# Designing a minibinder for Carrier domain-containing protein

The target is a bacterial Carrier domain-containing protein.

Target sequence: MDQRTPTSIGKWILFHRQRMKGAGMDEMKEIVLEYIVDEYLDEDEGDEVSYDSPLISSGIVDSFSMVSLKRFLESKYRITLPDEEATPEAFDTVNSICRLVQKHLG

Starting binder sequence: SLSEETRAEIRRQVRTQAARFARDLARELLDPDLDEDELESDVAIFRHPLPGGSVSVFVLIIIEYRGRSITVEAWLRYEGGRLIMERIEIYVN

Structure prediction before any mutation:
């Protein structure tokens, strides 16, 4: 008679998925931040930008540059970001960008 | 009608942003080792005031590099001092 409960197995699977997501999300934030710094900022300016720094509303990433960033993300992660979701608000920080990308990882 | 100050500011923002974008696209689509001295771009800007005080902006960018070209059609809205992209089409020849 199988004595293992679905709850125990489900917790192990969920723990693994959360751990993998956390590691992947940290890497994604570093990749995206590095792209922003490399493309739009001088080396001295990069020390002042964090994952919560405004990108669009500050003018660091302008409207056309946001298109370039969207194309980078779509190519890097092999996703499609719908135009109605790829808004200036969604792109305004590294954190919000990464949440949007994560939502569309398939 | 559209004030001269607003017309000039839209033109300034578009020309600045389009120049960077043209380099980005040429590097992505034509030559990852882009020679910027051989990159040429032309920008045409059409502005149309809308009810409510925003401005409809259409931008045509023609990018030429080593006998190849990219055409960009961009539909934007100018509101609150910022350009907001609404639609973009990119054609490589």

All structures and binding outcomes here are computed predictions, and none comes from an assay.

## The first helix and neighbouring strands

In the starting design, the first baseline, binder Arg20 hydrogen-bonds to the target's Glu39 backbone and rests on its Tyr40, while binder Ile90 meets target Arg71. Could you tell me whether R20E with I90M improves affinity?

No, predicted affinity drops sharply, and no reliable binding pose emerges. Glutamate may be repelled by the target's nearby acids, though either mutation could be responsible.

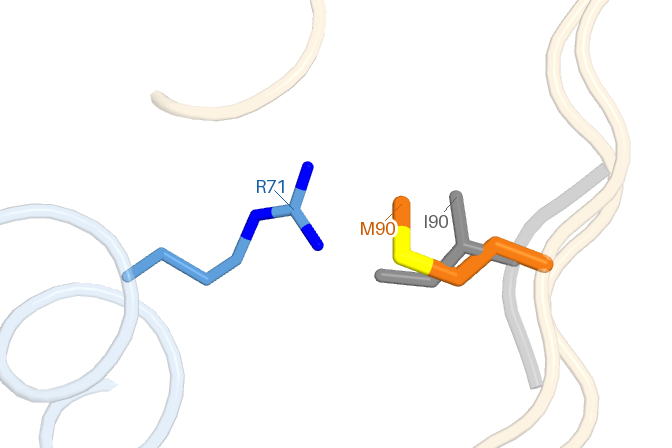
I90M overlaid on the baseline pose beside target Arg71, with the old side chain gray, the new one orange and the target blue. Dashes in these pictures mark polar contacts in a single prediction; the discussion ignores those that don't recur across predictions.

Binder Ser69 has no stable target contact, and Leu83 grazes target Ser63. Would you expect S69E with L83T to help engagement?

No, predicted engagement seems unaffected, so the baseline stays. Binder Thr83 hydrogen-bonds to target Ser63, and binder Gln17 to the target's Phe64 backbone, but these bonds may merely replace ones to water.

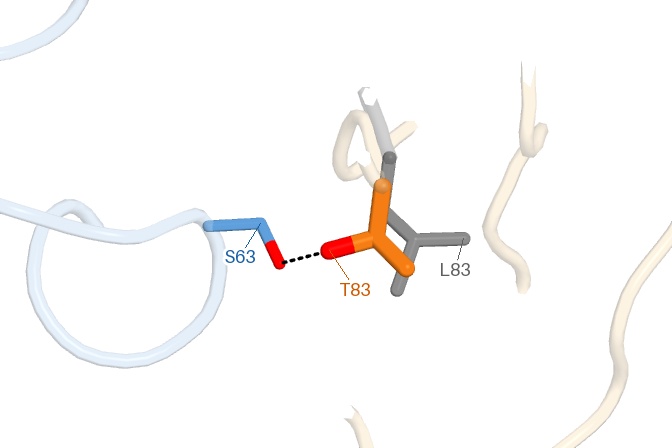
L83T beside target Ser63.

Binder Arg20 contacts target Glu39 and Tyr40, and Leu76 lies against target Phe64. Would R20W with L76D loosen the binder's hold?

Yes, the modelled hold loosens greatly, leaving the pose uncertain. Placing aspartate against a nonpolar ring is probably costly, and tryptophan may not fit where arginine does.

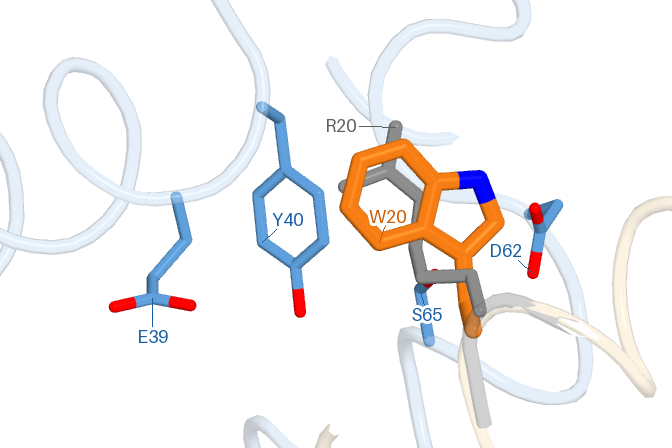
R20W on the baseline pose, with target Glu39, Tyr40, Asp62 and Ser65.

Binder Phe21 nestles against target Phe64 and Val67, whereas Ser69 has no steady partner. Is the F21I and S69R variant worth pursuing?

No, it is predicted to bind far worse, with no dependable pose. Shorter, branched isoleucine may fail to cover this hydrophobic patch.

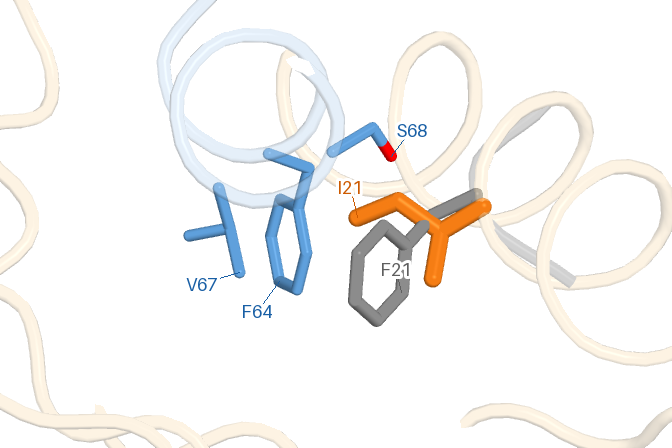
F21I on the baseline pose, with target Phe64, Val67 and Ser68.

Binder Gln17 touches target Asp62 and shares target Phe64 with binder Phe21. Does Q17K with F21I improve affinity?

No, computed affinity falls steeply and the binder cannot be placed reliably. A second loss involving F21I casts suspicion on it, without isolating it.

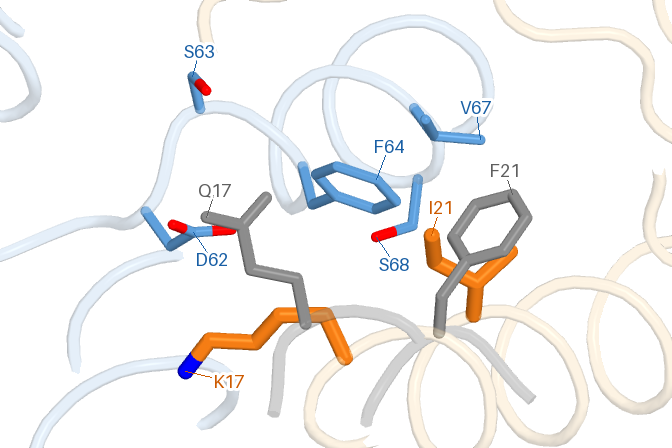
Q17K and F21I with target Asp62, Ser63, Phe64, Val67 and Ser68.

Binder Leu25 brushes target Arg71, with which binder Glu28 forms a salt bridge. Should L25H with E28R help engagement?

No, the pair is expected to hinder it severely. No clear pose results, but arginine plausibly turns an attraction into repulsion.

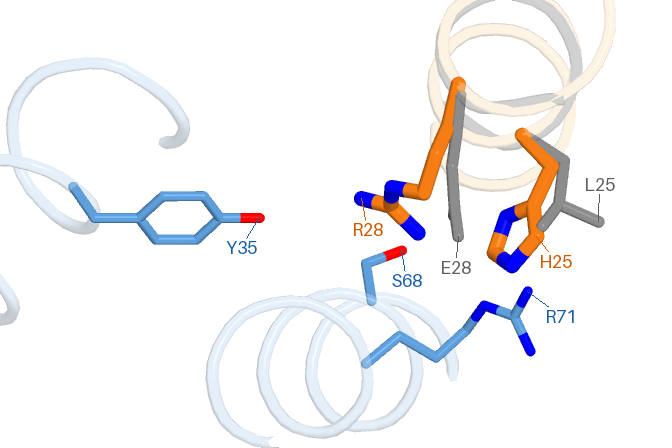
E28R and L25H on the baseline pose, with target Tyr35, Ser68 and Arg71.

## Around target Phe64 and Arg71

Binder Phe21 and Met85 both contact target Phe64 and Val67, and Met85 also reaches target Ser63. Would you expect F21Y with M85N to loosen the hold?

Yes, the predicted hold is much weaker and the pose unresolved. Both mutations add polar groups where the target offers mostly hydrocarbon, a likely mismatch.

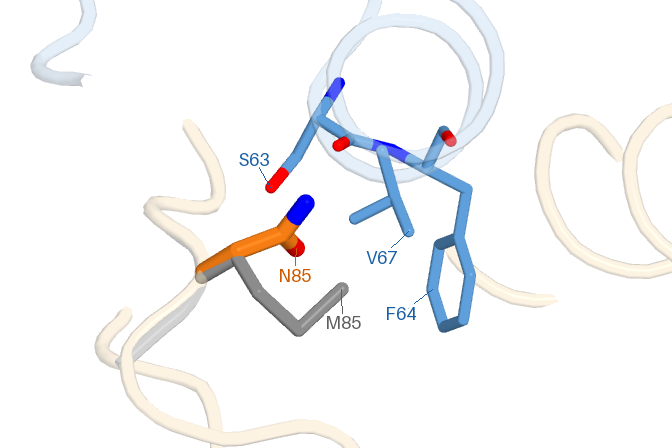
M85N on the baseline pose, with target Ser63, Phe64 and Val67.

Binder Pro49 makes no lasting contact, while Ala74, on the third strand, touches target Phe64. Is P49E with A74I worth pursuing for binding?

No, modelled binding is worse. Ile74 still meets the ring, but binder Ile61 no longer does, and binder Asp24 loses its hydrogen bond to target Ser68. The extra bulk may nudge the target out of place.

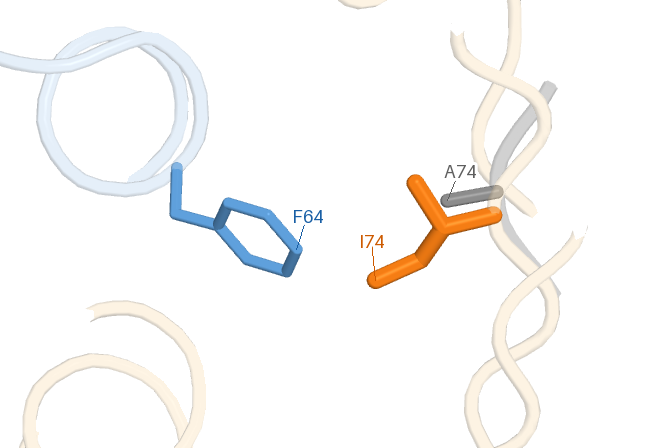
A74I beside target Phe64.

Target Arg71 pairs with binder Glu28 and leans on binder Ile90. Can you say whether E28A with I90M raises affinity?

It does not: predicted affinity drops. Ala28 has no stable contact and Met90 only skims the arginine, so losing either interaction could explain the decline.

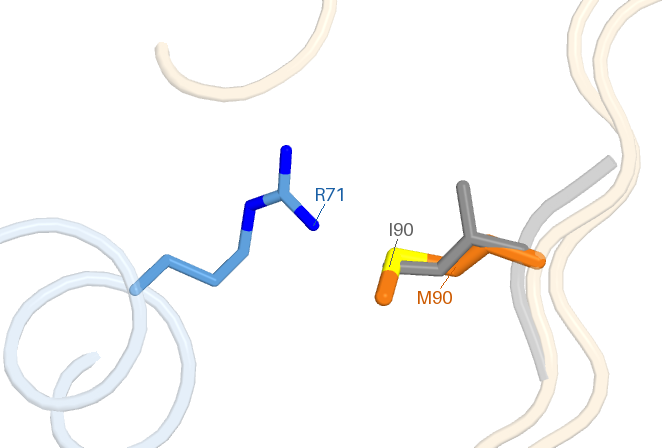
I90M beside target Arg71.

Binder Gln17 lies against target Asp62 and Phe64, and Val59, on the binder's second strand, meets the same ring. Would Q17N with V59F help engagement?

No, computed engagement suffers badly, with no trustworthy pose. Asparagine may be too short, and phenylalanine may crowd the ring.

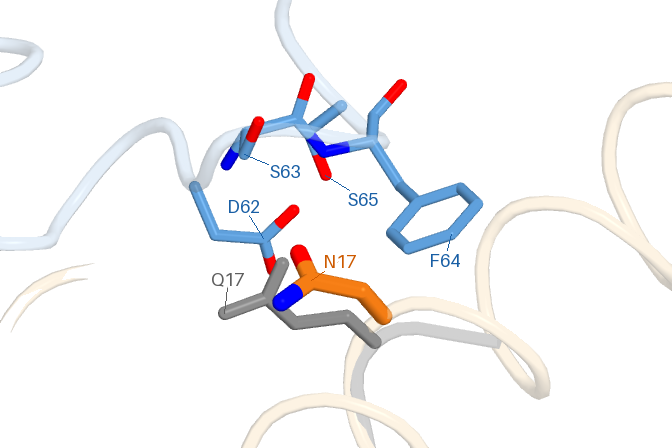
Q17N on the baseline pose, with target Asp62, Ser63, Phe64 and Ser65.

Leu25 and Leu29, on the binder's first helix, only graze target Arg71. Would L25W with L29D loosen the hold?

Yes, it is predicted to loosen greatly, and no pose is convincing. Such light original contacts do not explain so large a loss.

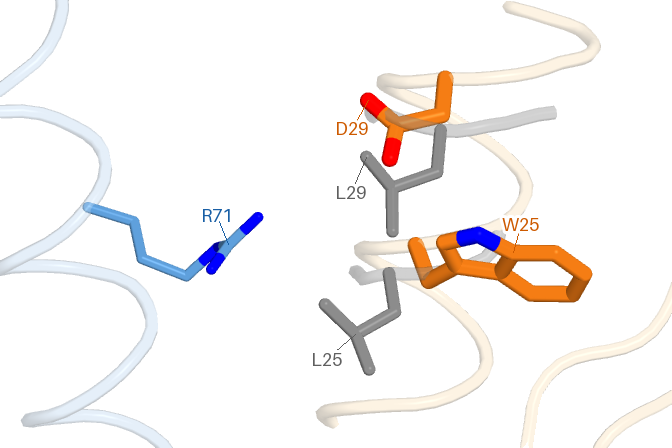
L29D and L25W on the baseline pose, near target Arg71.

Binder Gln17 contacts target Asp62 and Phe64, while Ile84 lightly touches target Ser63 and Pro88. Is the Q17N and I84S variant worth taking further?

No, predicted binding is far worse and the placement uncertain. Shortening Gln17 again accompanies a loss, suggesting that its reach matters, although I84S may contribute.

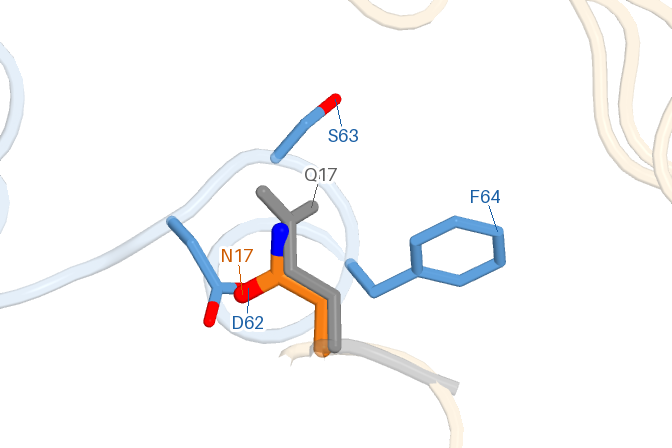
Q17N on the baseline pose, with target Asp62, Ser63 and Phe64.

Binder Asp24 hydrogen-bonds to target Ser68 and sits near the like-charged target Glu39. Binder Met85 covers target Ser63, Phe64 and Val67. Does D24F with M85I improve affinity?

Yes, predicted affinity improves, and this variant becomes the baseline. Phe24 lies against target Ser68, Arg71 and Phe72. Ile85 keeps target Ser63 and Phe64, adds a backbone hydrogen bond to that serine, and loses target Val67. Binder Arg20 trades its bond to the target's Glu39 backbone for a salt bridge with target Asp62, and binder Phe21 reaches target Ser68. Replacing charge repulsion with aromatic packing is a plausible cause, but neither mutation is tested alone.

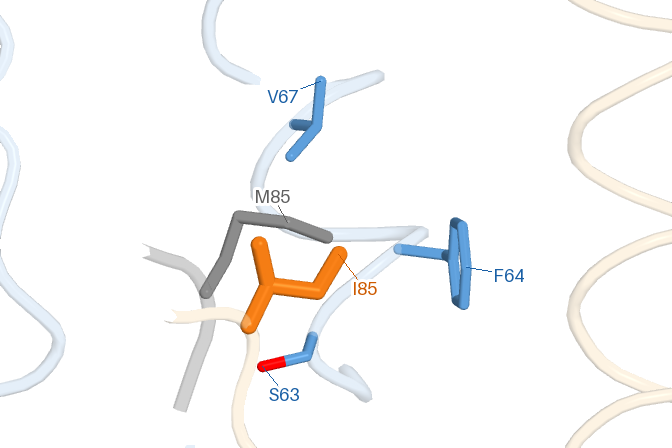
M85I with target Ser63, Phe64 and Val67.

## The first helix and the fourth strand

Binder Gln17 touches target Asp62 and Phe64, while Glu28 rests on target Arg71 and forms a salt bridge with it. Would you expect Q17M with E28L to help engagement?

No, modelled engagement is far poorer, with no settled pose. The nonpolar replacements probably sacrifice useful polar chemistry, including the salt bridge.

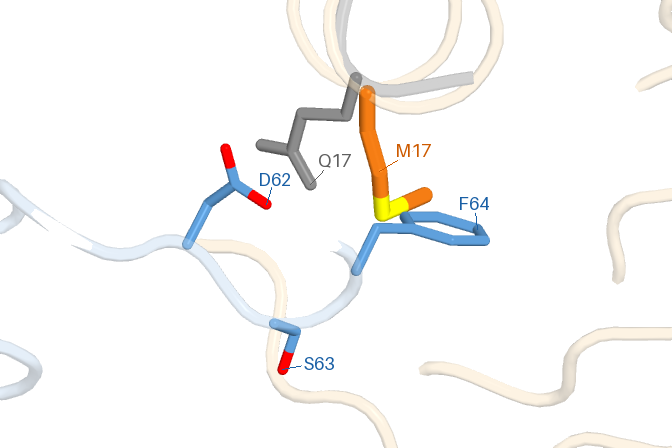
Q17M on the baseline pose, with target Asp62, Ser63 and Phe64.

Binder Phe21 now spans target Phe64, Val67 and Ser68, one helical turn from Gln17 on target Asp62 and Phe64. Would Q17N with F21E loosen the hold?

Yes, the computed hold weakens drastically and the pose is unreliable. Burying a carboxylate in the hydrophobic patch is likely costly, on top of any effect of Q17N.

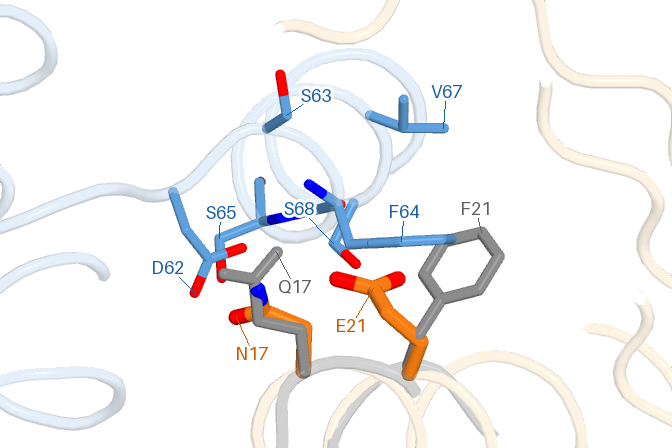
F21E and Q17N on the baseline pose, with target residues including Asp62, Phe64, Val67 and Ser68.

Binder Glu28 pairs with target Arg71, and Ile85 contacts target Ser63 and Phe64. Is E28D with I85M worth pursuing?

Not for binding, which is predicted to be about the same, so the baseline stays. Asp28 keeps the salt bridge and Met85 keeps isoleucine's contacts. This may be why losing the contacts of binder Phe21, Phe24 and Leu25 with target Ser68, Phe72 and Arg71, respectively, has little net effect.

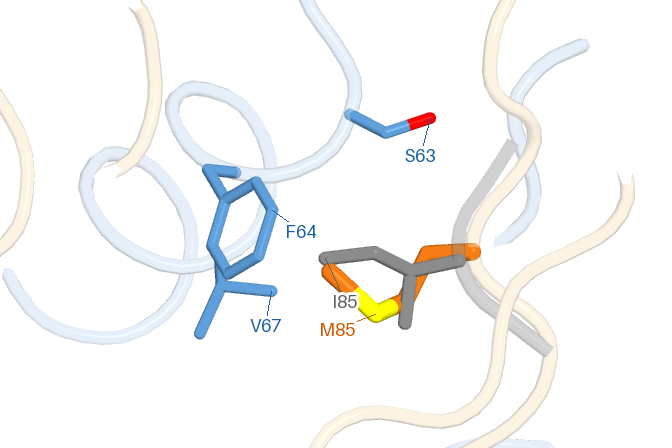
I85M with target Ser63, Phe64 and Val67.

Binder Leu25 now presses against target Arg71, and Arg82 hydrogen-bonds to the target's Ser57 backbone. Could you tell me whether L25E with R82I improves affinity?

No, predicted affinity plunges despite new salt bridges from Glu25 to target Arg71 and from binder Arg27 to target Glu39. Ile82 has no steady contact, binder Phe24 leaves target Arg71 and Phe72, and binder Phe21 leaves target Ser68. The new charge pairs apparently cannot repay these losses.

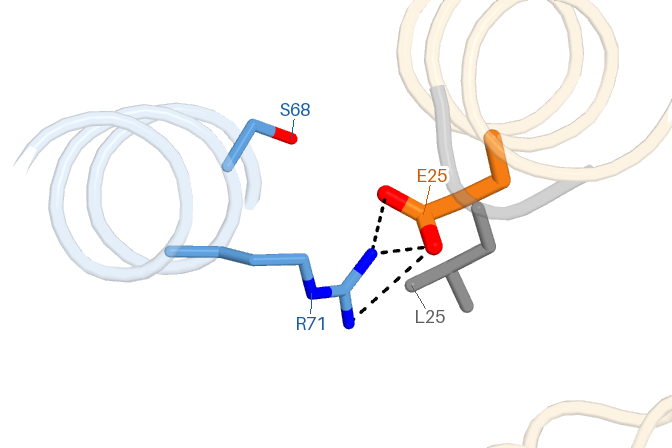
L25E with target Ser68 and Arg71.

Binder Leu25 rests on target Arg71, and Ile84 just reaches target Ser63. Should L25D with I84K help engagement?

No, the pair is expected to hinder it greatly, and no firm pose emerges. Together with L25E, this suggests that acids suit position 25 poorly, though neither is tested alone.

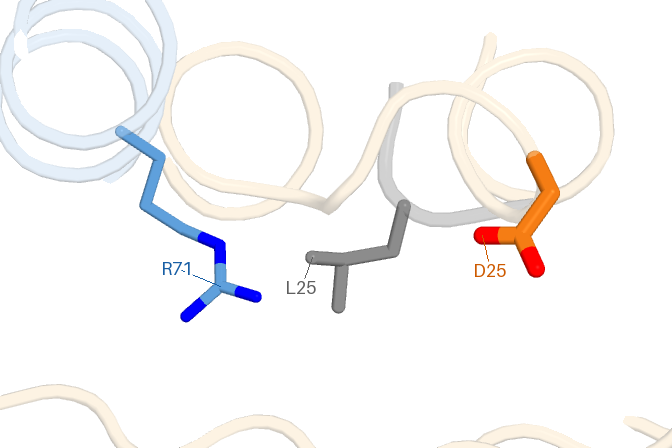
L25D on the baseline pose, near target Arg71.

Binder Arg15, on the first helix, has no stable target contact, while Ile85 meets target Ser63 and Phe64. Would you expect R15E with I85M to loosen the hold?

No, the predicted hold tightens, and both mutations enter the baseline. Met85 keeps those contacts and the backbone hydrogen bond, and also reaches target Val67. That reach may help, but I85M gives neither this contact nor a gain alongside E28D. Glu15 has no steady target partner, so contacts do not explain any part it plays.

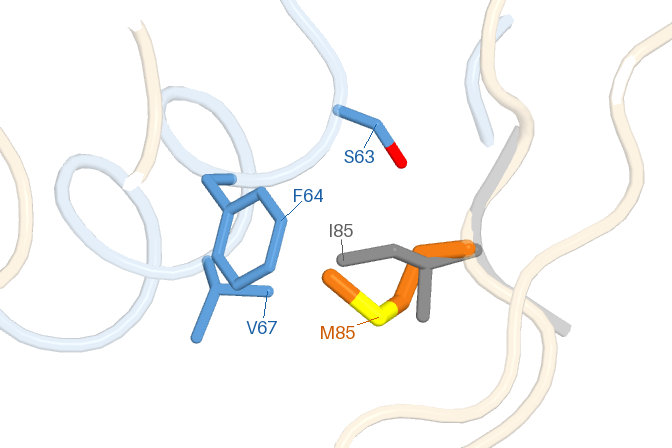
I85M with target Ser63, Phe64 and Val67.

## The whole interface

The best design carries R15E and D24F, with Met85 restored. It is predicted to bind far better than the start, through a confidently modelled interface.

Final binder sequence: SLSEETRAEIRRQVETQAARFARFLARELLDPDLDEDELESDVAIFRHPLPGGSVSVFVLIIIEYRGRSITVEAWLRYEGGRLIMERIEIYVN

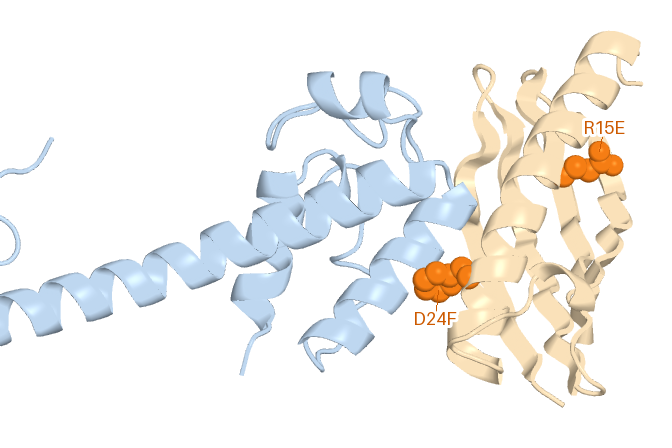
The final complex, with the target pale blue, the binder pale orange and the side chains changed by R15E and D24F as orange spheres.

The predictions favor a hydrophobic pocket around target Phe64, built from binder Phe21, Val59, Ile61, a small Ala74, Leu76, Met85 and Ile88. Of these, Phe21, Met85 and Ile88 also cover target Val67. At one edge they favor keeping binder Gln17 and a positive Arg20 beside target Asp62. At the other, target Arg71 is best met by an aromatic residue at binder position 24, leucine at 25 and an acid at 28.

They disfavor polar or charged groups in the pocket, extra bulk at binder positions 59 and 74, replacing Gln17, removing the acid at 28, and trading packing for salt bridges. Because every variant changes two residues, each preference remains an inference.